Designing a minibinder for Sutterella molybdenum cofactor guanylyltransferase

The target is molybdenum cofactor guanylyltransferase from Sutterella.

Target sequence: MTKTAVAAPERANTIGLVLAGGRATRMGGVNKGLVLFNGEPMAGRVIRTLAGQVSHVWVSANRDADAFVKLGAQKVFADVLEGFPGPLAALDSLNERLRTEGTEGVEWILTVPCDVPLVPETLLEVFVGAFDGSPAYTIETGGYDQNTISLVHVSVLPTVRPFLEGGDRKLGLWFERQGRGHVHWDGPKSDFYNVNAPQDLRQLESEAKTGALRR

Starting binder sequence: NNEEELNEALIDFLYALQDAGGEEEIKEVALKYYEKLKEAIGKVPKLSDSMKKFISAFNKAISAIKNGEDTEEALDELISALVMAIIDRLQ

The predicted pose of the binder on its target:
Amino acid sequence: MTKTAVAAPERANTIGLVLAGGRATRMGGVNKGLVLFNGEPMAGRVIRTLAGQVSHVWVSANRDADAFVKLGAQKVFADVLEGFPGPLAALDSLNERLRTEGTEGVEWILTVPCDVPLVPETLLEVFVGAFDGSPAYTIETGGYDQNTISLVHVSVLPTVRPFLEGGDRKLGLWFERQGRGHVHWDGPKSDFYNVNAPQDLRQLESEAKTGALRR
Amino acid sequence: NNEEELNEALIDFLYALQDAGGEEEIKEVALKYYEKLKEAIGKVPKLSDSMKKFISAFNKAISAIKNGEDTEEALDELISALVMAIIDRLQ
Repeated sequence: MTKTAVAAPERANTIGLVLAGGRATRMGGVNKGLVLFNGEPMAGRVIRTLAGQVSHVWVSANRDADAFVKLGAQKVFADVLEGFPGPLAALDSLNERLRTEGTEGVEWILTVPCDVPLVPETLLEVFVGAFDGSPAYTIETGGYDQNTISLVHVSVLPTVRPFLEGGDRKLGLWFERQGRGHVHWDGPKSDFYNVNAPQDLRQLESEAKTGALRR
Repeated sequence: NNEEELNEALIDFLYALQDAGGEEEIKEVALKYYEKLKEAIGKVPKLSDSMKKFISAFNKAISAIKNGEDTEEALDELISALVMAIIDRLQ
């Protein structure tokens, strides 16, 4: 048995990774992560909420790095691999950055898309409570996998590039190959709703103001 | 007050850009908001560096639109500068 036990996740050894790149298209004329939600850039809400529960917040983005830094990101990095959109490209680029630059004490990555403005302040706490030694976890809501809401150990990151080069791009399949744990979310499913269109944005803004979505 | 009016105008402009359906509508929104933003900016006695960059990018984008030039880069710069100006003022 050559498997090394992974350290338990905690705030001090976990960074937040906000996914703001890949194949993201503008919503109208605006980078999706910088679309306003209740008068502030949507990624700003995500960054702030993660900053309260992780050691540092990093952003994966191919544009507008200065804006994300101003919103509170400690680091912003672009995709390394061309032609591989999506969250796996971001994880591959993170692996490359960790390998070449090193980061003391980072063991876990809490990933959240920039377009989930209602992301809970208790997200890491829920993952910590579910930790059972697996190197990867994803949120499940009402029987549906939320694969972009994840906690991954740095030890699985080197598997990303061979997976992509082998021709697969499905995030869910990659997680299956890691033996990921499914973590049931007891809170509202709307905590993880993505903002994909102007009508979604307005509906979520209204529901957030009335407190209807807190549940 | 004039600072709040400027903030509202910047936010209204960004919301309108978010609703634009494509490059031609983005151009129409930029033209529509140019005079409103100039008026609001003129009422504020001091402008930050991010606001000065926004004004410069806005003037450049409007010139490109009116001259029939390729607007893609100028509009990208305008939108990035607008976002930065809003972020700076919200802090």

Every structure and binding outcome here comes from computation, and none has been measured at the bench.

1. With the starting binder as the baseline, what does Leu90→Gln in helix 4 do? Prediction: affinity rises. Leucine only grazes the target's loop at Gly39, Glu40 and Pro41, whereas glutamine hydrogen-bonds to the Gly39 backbone. An amide probably suits this exposed backbone better than a hydrocarbon does. This variant becomes the baseline.

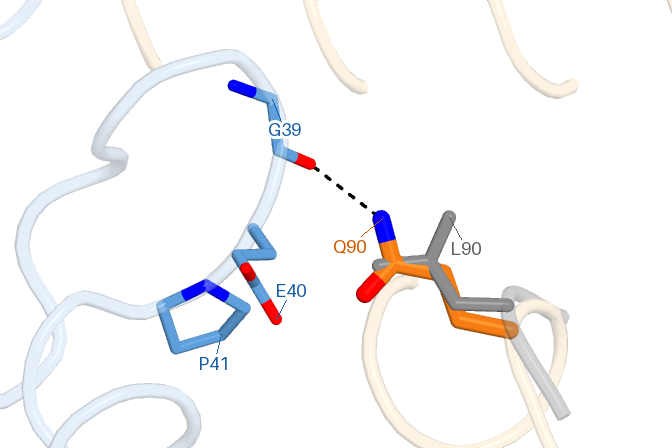
Leu90→Gln beside target Gly39, Glu40 and Pro41, with the old side chain gray, the new one orange and target residues blue. Only one of the repeated predictions is pictured each time, with dashes for its possible hydrogen bonds; the discussion ignores those that don't recur across predictions.

2. What happens with Ala16→Glu in helix 1, Leu31→Lys in helix 2 and Leu82→Phe in helix 4? Prediction: affinity falls sharply. None of the original residues has a lasting target contact, and the variant cannot be placed reliably on the target. Two new charges and a larger ring might disturb the binder's own packing, but contacts cannot explain the result. The baseline stands.

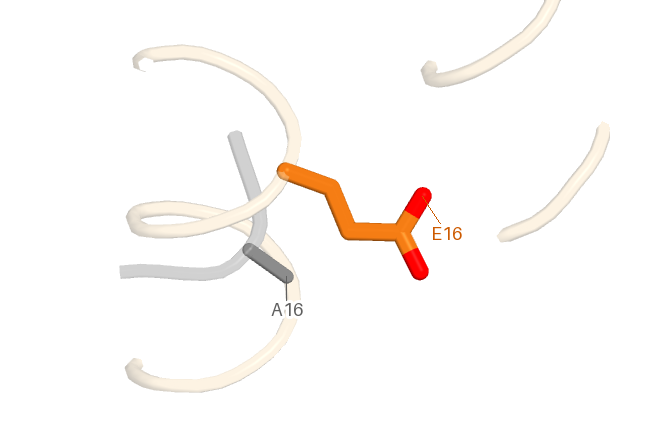
Ala16→Glu, with no target residue near enough to be drawn.

3. How does the binder fare with Ile11→Glu and Leu17→Phe in helix 1, plus Ile26→Arg in helix 2? Prediction: affinity falls. Binder positions 17 and 26 only skim the target around Gly28, before and after. Glu11 rests on target Leu36 as isoleucine did, but a charge against that hydrophobic side chain may be costly. The edits are not separated, and none is kept.

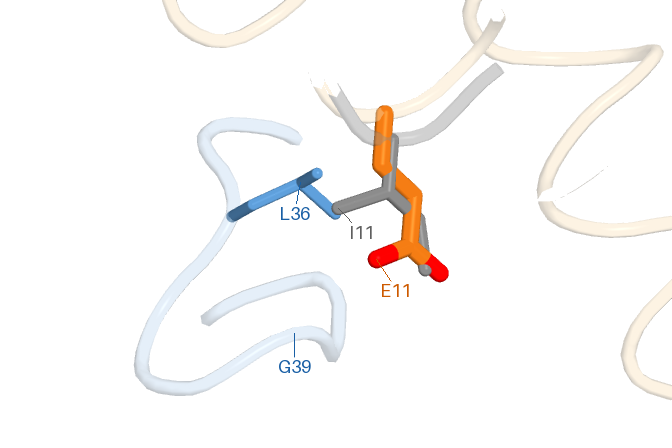
Ile11→Glu near target Leu36 and Gly39.

4. Where do Val83→Ile and Gln90→His, both in helix 4, take the design? Prediction: there is a large fall in affinity. Either side chain at binder position 83 lies against target Leu34, but His90 loses the hydrogen bond to target Gly39 and finds no lasting replacement. That loss is a plausible cause, though the bulkier isoleucine may contribute. The baseline is unchanged.

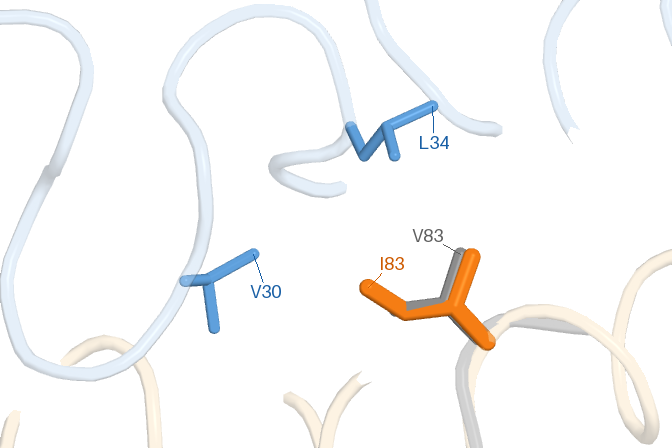
Val83→Ile near target Val30 and Leu34.

5. What comes of Asp19→Glu in helix 1 with Val83→Ala in helix 4? Prediction: affinity rises. In the baseline, Asp19 hardly reaches target Pro198 and Arg202. Glutamate, one carbon longer, packs against the proline and forms a salt bridge with the arginine, while Ala83 retains contact with target Leu34. The extra reach may explain the gain, although neither edit is tested alone. Both enter the baseline.

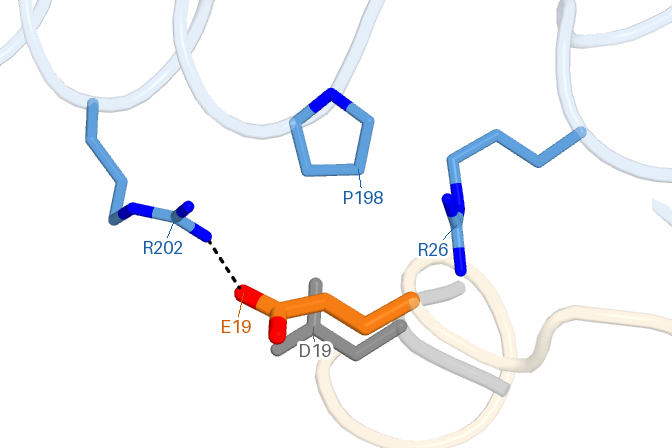
Asp19→Glu near target Arg26, Pro198 and Arg202.

6. What follows from Gln18→Arg in helix 1 and Ala20→Ser in the adjoining loop? Prediction: affinity falls steeply. Binder Gln18 lies against target Val35 and hydrogen-bonds to the Leu36 backbone, while Ala20 has no persistent contact. The variant has no dependable bound arrangement, so its contacts are unknown. A long, charged arginine may fit the glutamine's site poorly, but the serine cannot be cleared. Both edits are dropped.

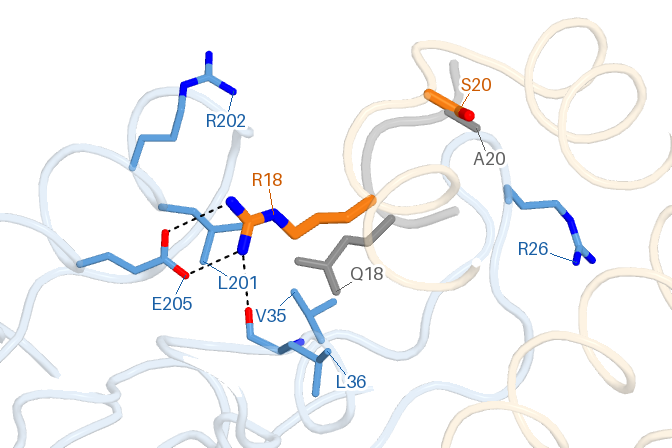
Gln18→Arg and Ala20→Ser, with target residues including Val35, Leu36 and Arg202.

7. How do Ile79→Thr and Gln90→Tyr in helix 4 compare with the baseline? Prediction: a large fall in affinity results. Thr79 gains a hydrogen bond to the target's Gly29 backbone but gives up isoleucine's packing against Val30. Tyr90 merely brushes target Gly39, and binder Tyr15 loses its hydrogen bond to the target's Asn38 backbone. The new bond apparently cannot make up for these losses, and the baseline stays.

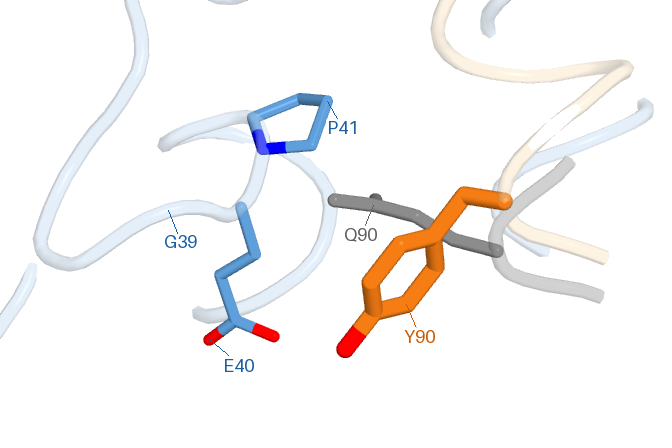
Gln90→Tyr beside target Gly39, Glu40 and Pro41.

8. What does Gln90→Glu do by itself in helix 4? Prediction: affinity falls sharply. The hydrogen bond to target Gly39 disappears, as does the one from binder Tyr15 to target Asn38. Glutamate has nearly the shape of glutamine but cannot donate a hydrogen bond when charged, and nearby target Glu40 may repel it. This single edit suggests that the amide's chemistry matters beyond its size. Gln90 remains.

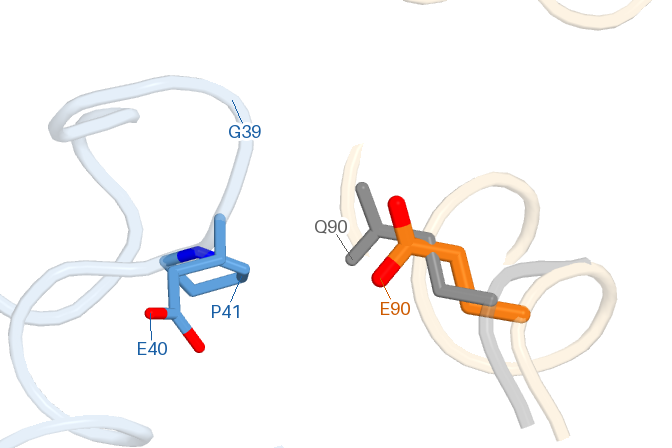
Gln90→Glu beside target Gly39, Glu40 and Pro41.

9. What is the effect of Tyr15→Met in helix 1 with Ile86→Val in helix 4? Prediction: affinity falls. Binder Tyr15 packs against target Leu36 and hydrogen-bonds to Glu205 and the backbones of Asn38 and Gly39. Methionine, with no ring or hydroxyl, keeps only a faint touch on Leu36. Position 86 has no stable contact in either form, and binder Asp76 gains a backbone hydrogen bond with target Arg63. Losing the tyrosine's network probably outweighs that gain, and the baseline holds.

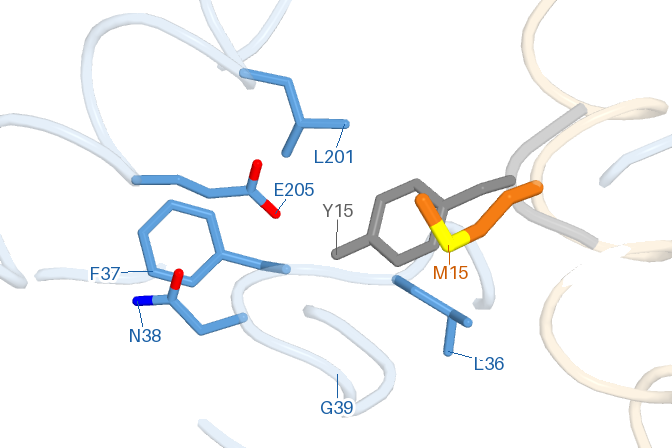
Tyr15→Met, with target residues including Leu36, Asn38, Gly39 and Glu205.

10. What about Lys60→Asn in helix 3 together with Gln90→Leu in helix 4? Prediction: affinity falls a long way. Binder position 60 has no regular target contact with either residue. Leucine again only grazes the target's loop, and both the Gly39 hydrogen bond and the bond from binder Tyr15 to target Asn38 are lost. This agrees with the first variant, making position 90 the likelier cause. Neither edit is kept.

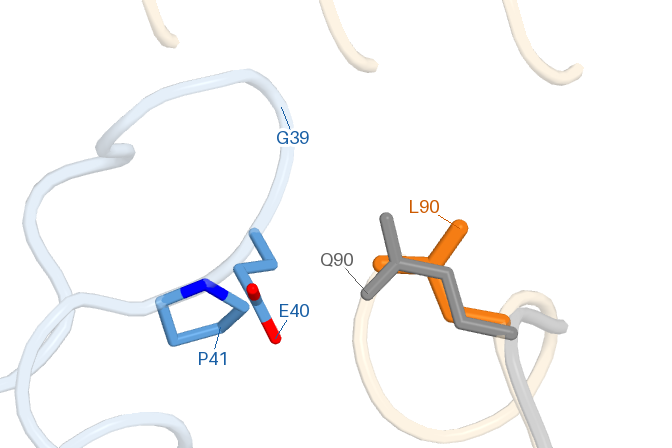
Gln90→Leu beside target Gly39, Glu40 and Pro41.

11. How does the design respond to Leu14→Phe in helix 1, with Asp76→Phe and Ser80→Asp in helix 4? Prediction: the fall in affinity is large. Phe14 keeps leucine's contacts with target Val30 and Leu36, and position 76 scarcely meets target Arg63 either way. Asp80 forms a salt bridge with Arg63, but trades serine's hydrogen bond to target Asp64 for a close approach of like charges. That repulsion may be responsible, as may the added rings. The baseline stands.

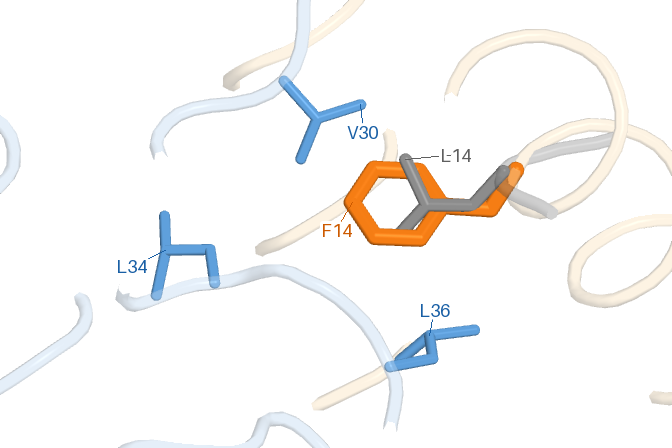
Leu14→Phe near target Val30, Leu34 and Leu36.

12. What results from Leu14→Met in helix 1, Ile26→Arg in helix 2 and Ile65→Val in helix 3? Prediction: affinity rises. Met14 keeps contact with target Leu36 but loses Val30. Binder Arg26 lightly touches target Gly28, where isoleucine had no lasting contact, and position 65 still has none. These small shifts do not explain the gain. All three edits join the baseline.

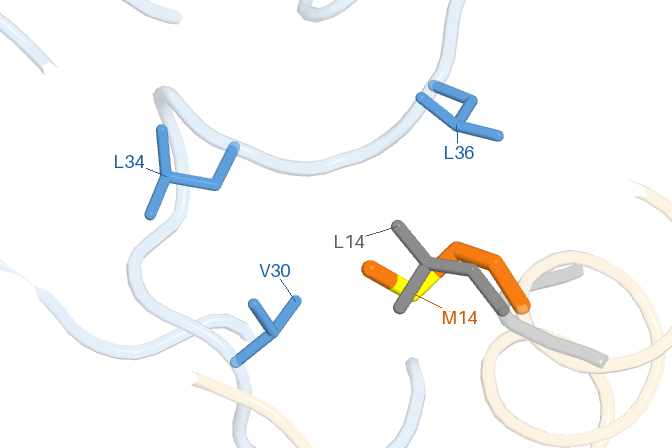
Leu14→Met near target Val30, Leu34 and Leu36.

13. What do Leu17→Phe in helix 1 and Ser80→Tyr in helix 4 bring? Prediction: a rise in affinity follows. Phe17 only skims target Met27 and Gly28, little more than leucine did. Tyr80 exchanges serine's hydrogen bonds to target Arg63 and Asp64 for packing against Leu34 and Asp64. Its broad, uncharged ring may cover this mixed surface better, though the credit cannot be divided. Both edits are carried forward. With Phe17 and Arg26 now in the baseline, Glu11 looks the likeliest liability in variant 3.

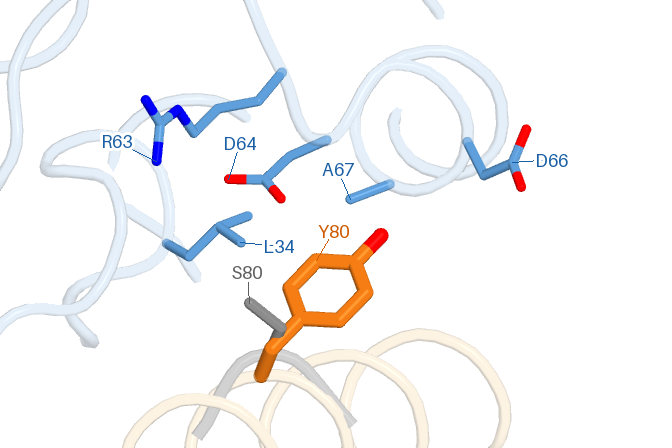
Ser80→Tyr, with target residues including Leu34, Arg63 and Asp64.

14. What happens with Glu19→Tyr in helix 1 and Ile79→Lys in helix 4? Prediction: affinity falls steeply. Tyr19 lies against target Pro198 and Leu201 but forfeits the salt bridge with Arg202. Lys79 still contacts target Val30, now bringing a charge to a hydrophobic partner. Either mismatch could account for the fall, and the baseline is retained.

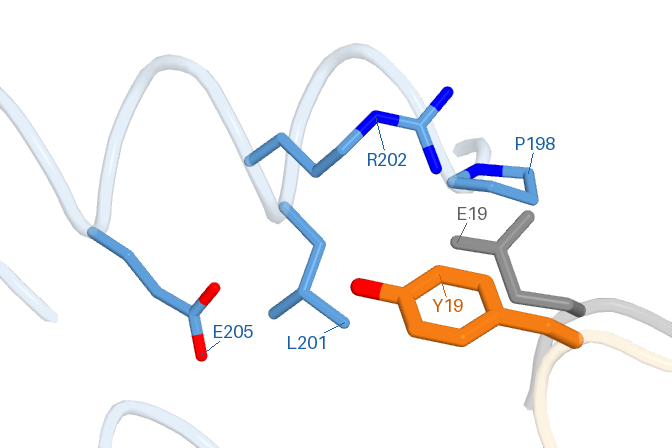
Glu19→Tyr near target Pro198, Leu201, Arg202 and Glu205.

15. How does the binder fare with Tyr80→Ser, Ile87→Val and Gln90→Leu, all in helix 4? Prediction: affinity falls. Ser80 hydrogen-bonds to target Arg63 but loses the packing against Leu34 and Asp64. The shorter Val87 keeps target Lys70 and Leu71 while losing Pro41 and Ala67, and Leu90 gives up the Gly39 hydrogen bond. All three losses may contribute, and the edits are discarded.

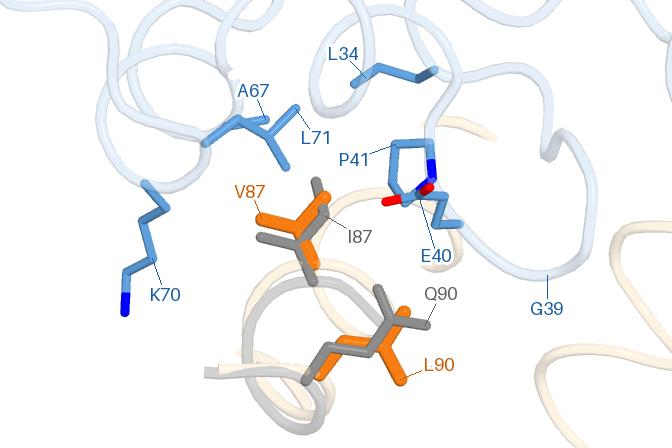
Ile87→Val and Gln90→Leu, with target residues including Gly39, Pro41, Ala67, Lys70 and Leu71.

The best design is variant 13, with a confidently modelled interface and a predicted affinity far above that of the starting binder. It carries Leu14→Met, Leu17→Phe, Asp19→Glu, Ile26→Arg, Ile65→Val, Ser80→Tyr, Val83→Ala and Leu90→Gln.

Final binder sequence: NNEEELNEALIDFMYAFQEAGGEEERKEVALKYYEKLKEAIGKVPKLSDSMKKFISAFNKAISAVKNGEDTEEALDELIYALAMAIIDRQQ

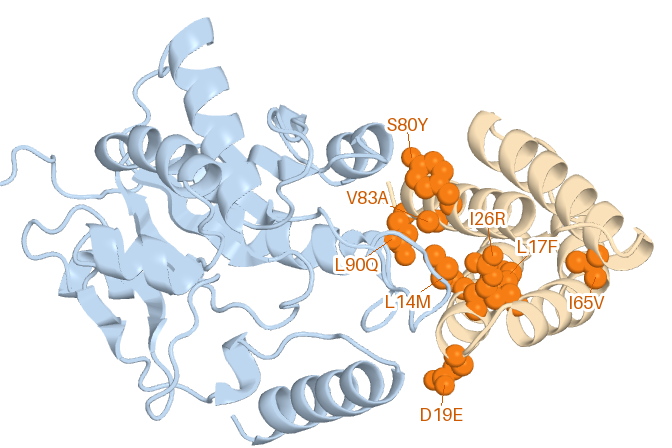
The whole final complex, with the target pale blue, the binder pale orange and side chains that differ from the start as orange spheres.

What, then, does this target want? The predictions favor a binder whose helices 1 and 4 supply hydrogen bonds to the target's loop from Leu36 to Gly39. Binder Gln90 has the clearest support, while the evidence for Tyr15 and Gln18 comes from combined edits.

Around these bonds, the predictions favor nonpolar packing: binder Ile11, Met14 and Ile86 against target Leu36, Ile79 against Val30, and Tyr80 and a small Ala83 against Leu34. Binder Met84 and Ile87 cover the target helix around Ala67 and Lys70. Acidic side chains meet the target's basic ones, with binder Glu19 reaching Arg202. The final model also pairs binder Asp76 with target Arg23 and binder Asp88 with target Lys70, though neither pairing is tested alone.

The predictions argue against replacing the amide at binder position 90. More tentatively, they disfavor charges at positions 11 and 79, an acid at 80 beside target Asp64, and edits that remove the hydrogen bonds of Tyr15 and Gln18 or the salt bridge of Glu19.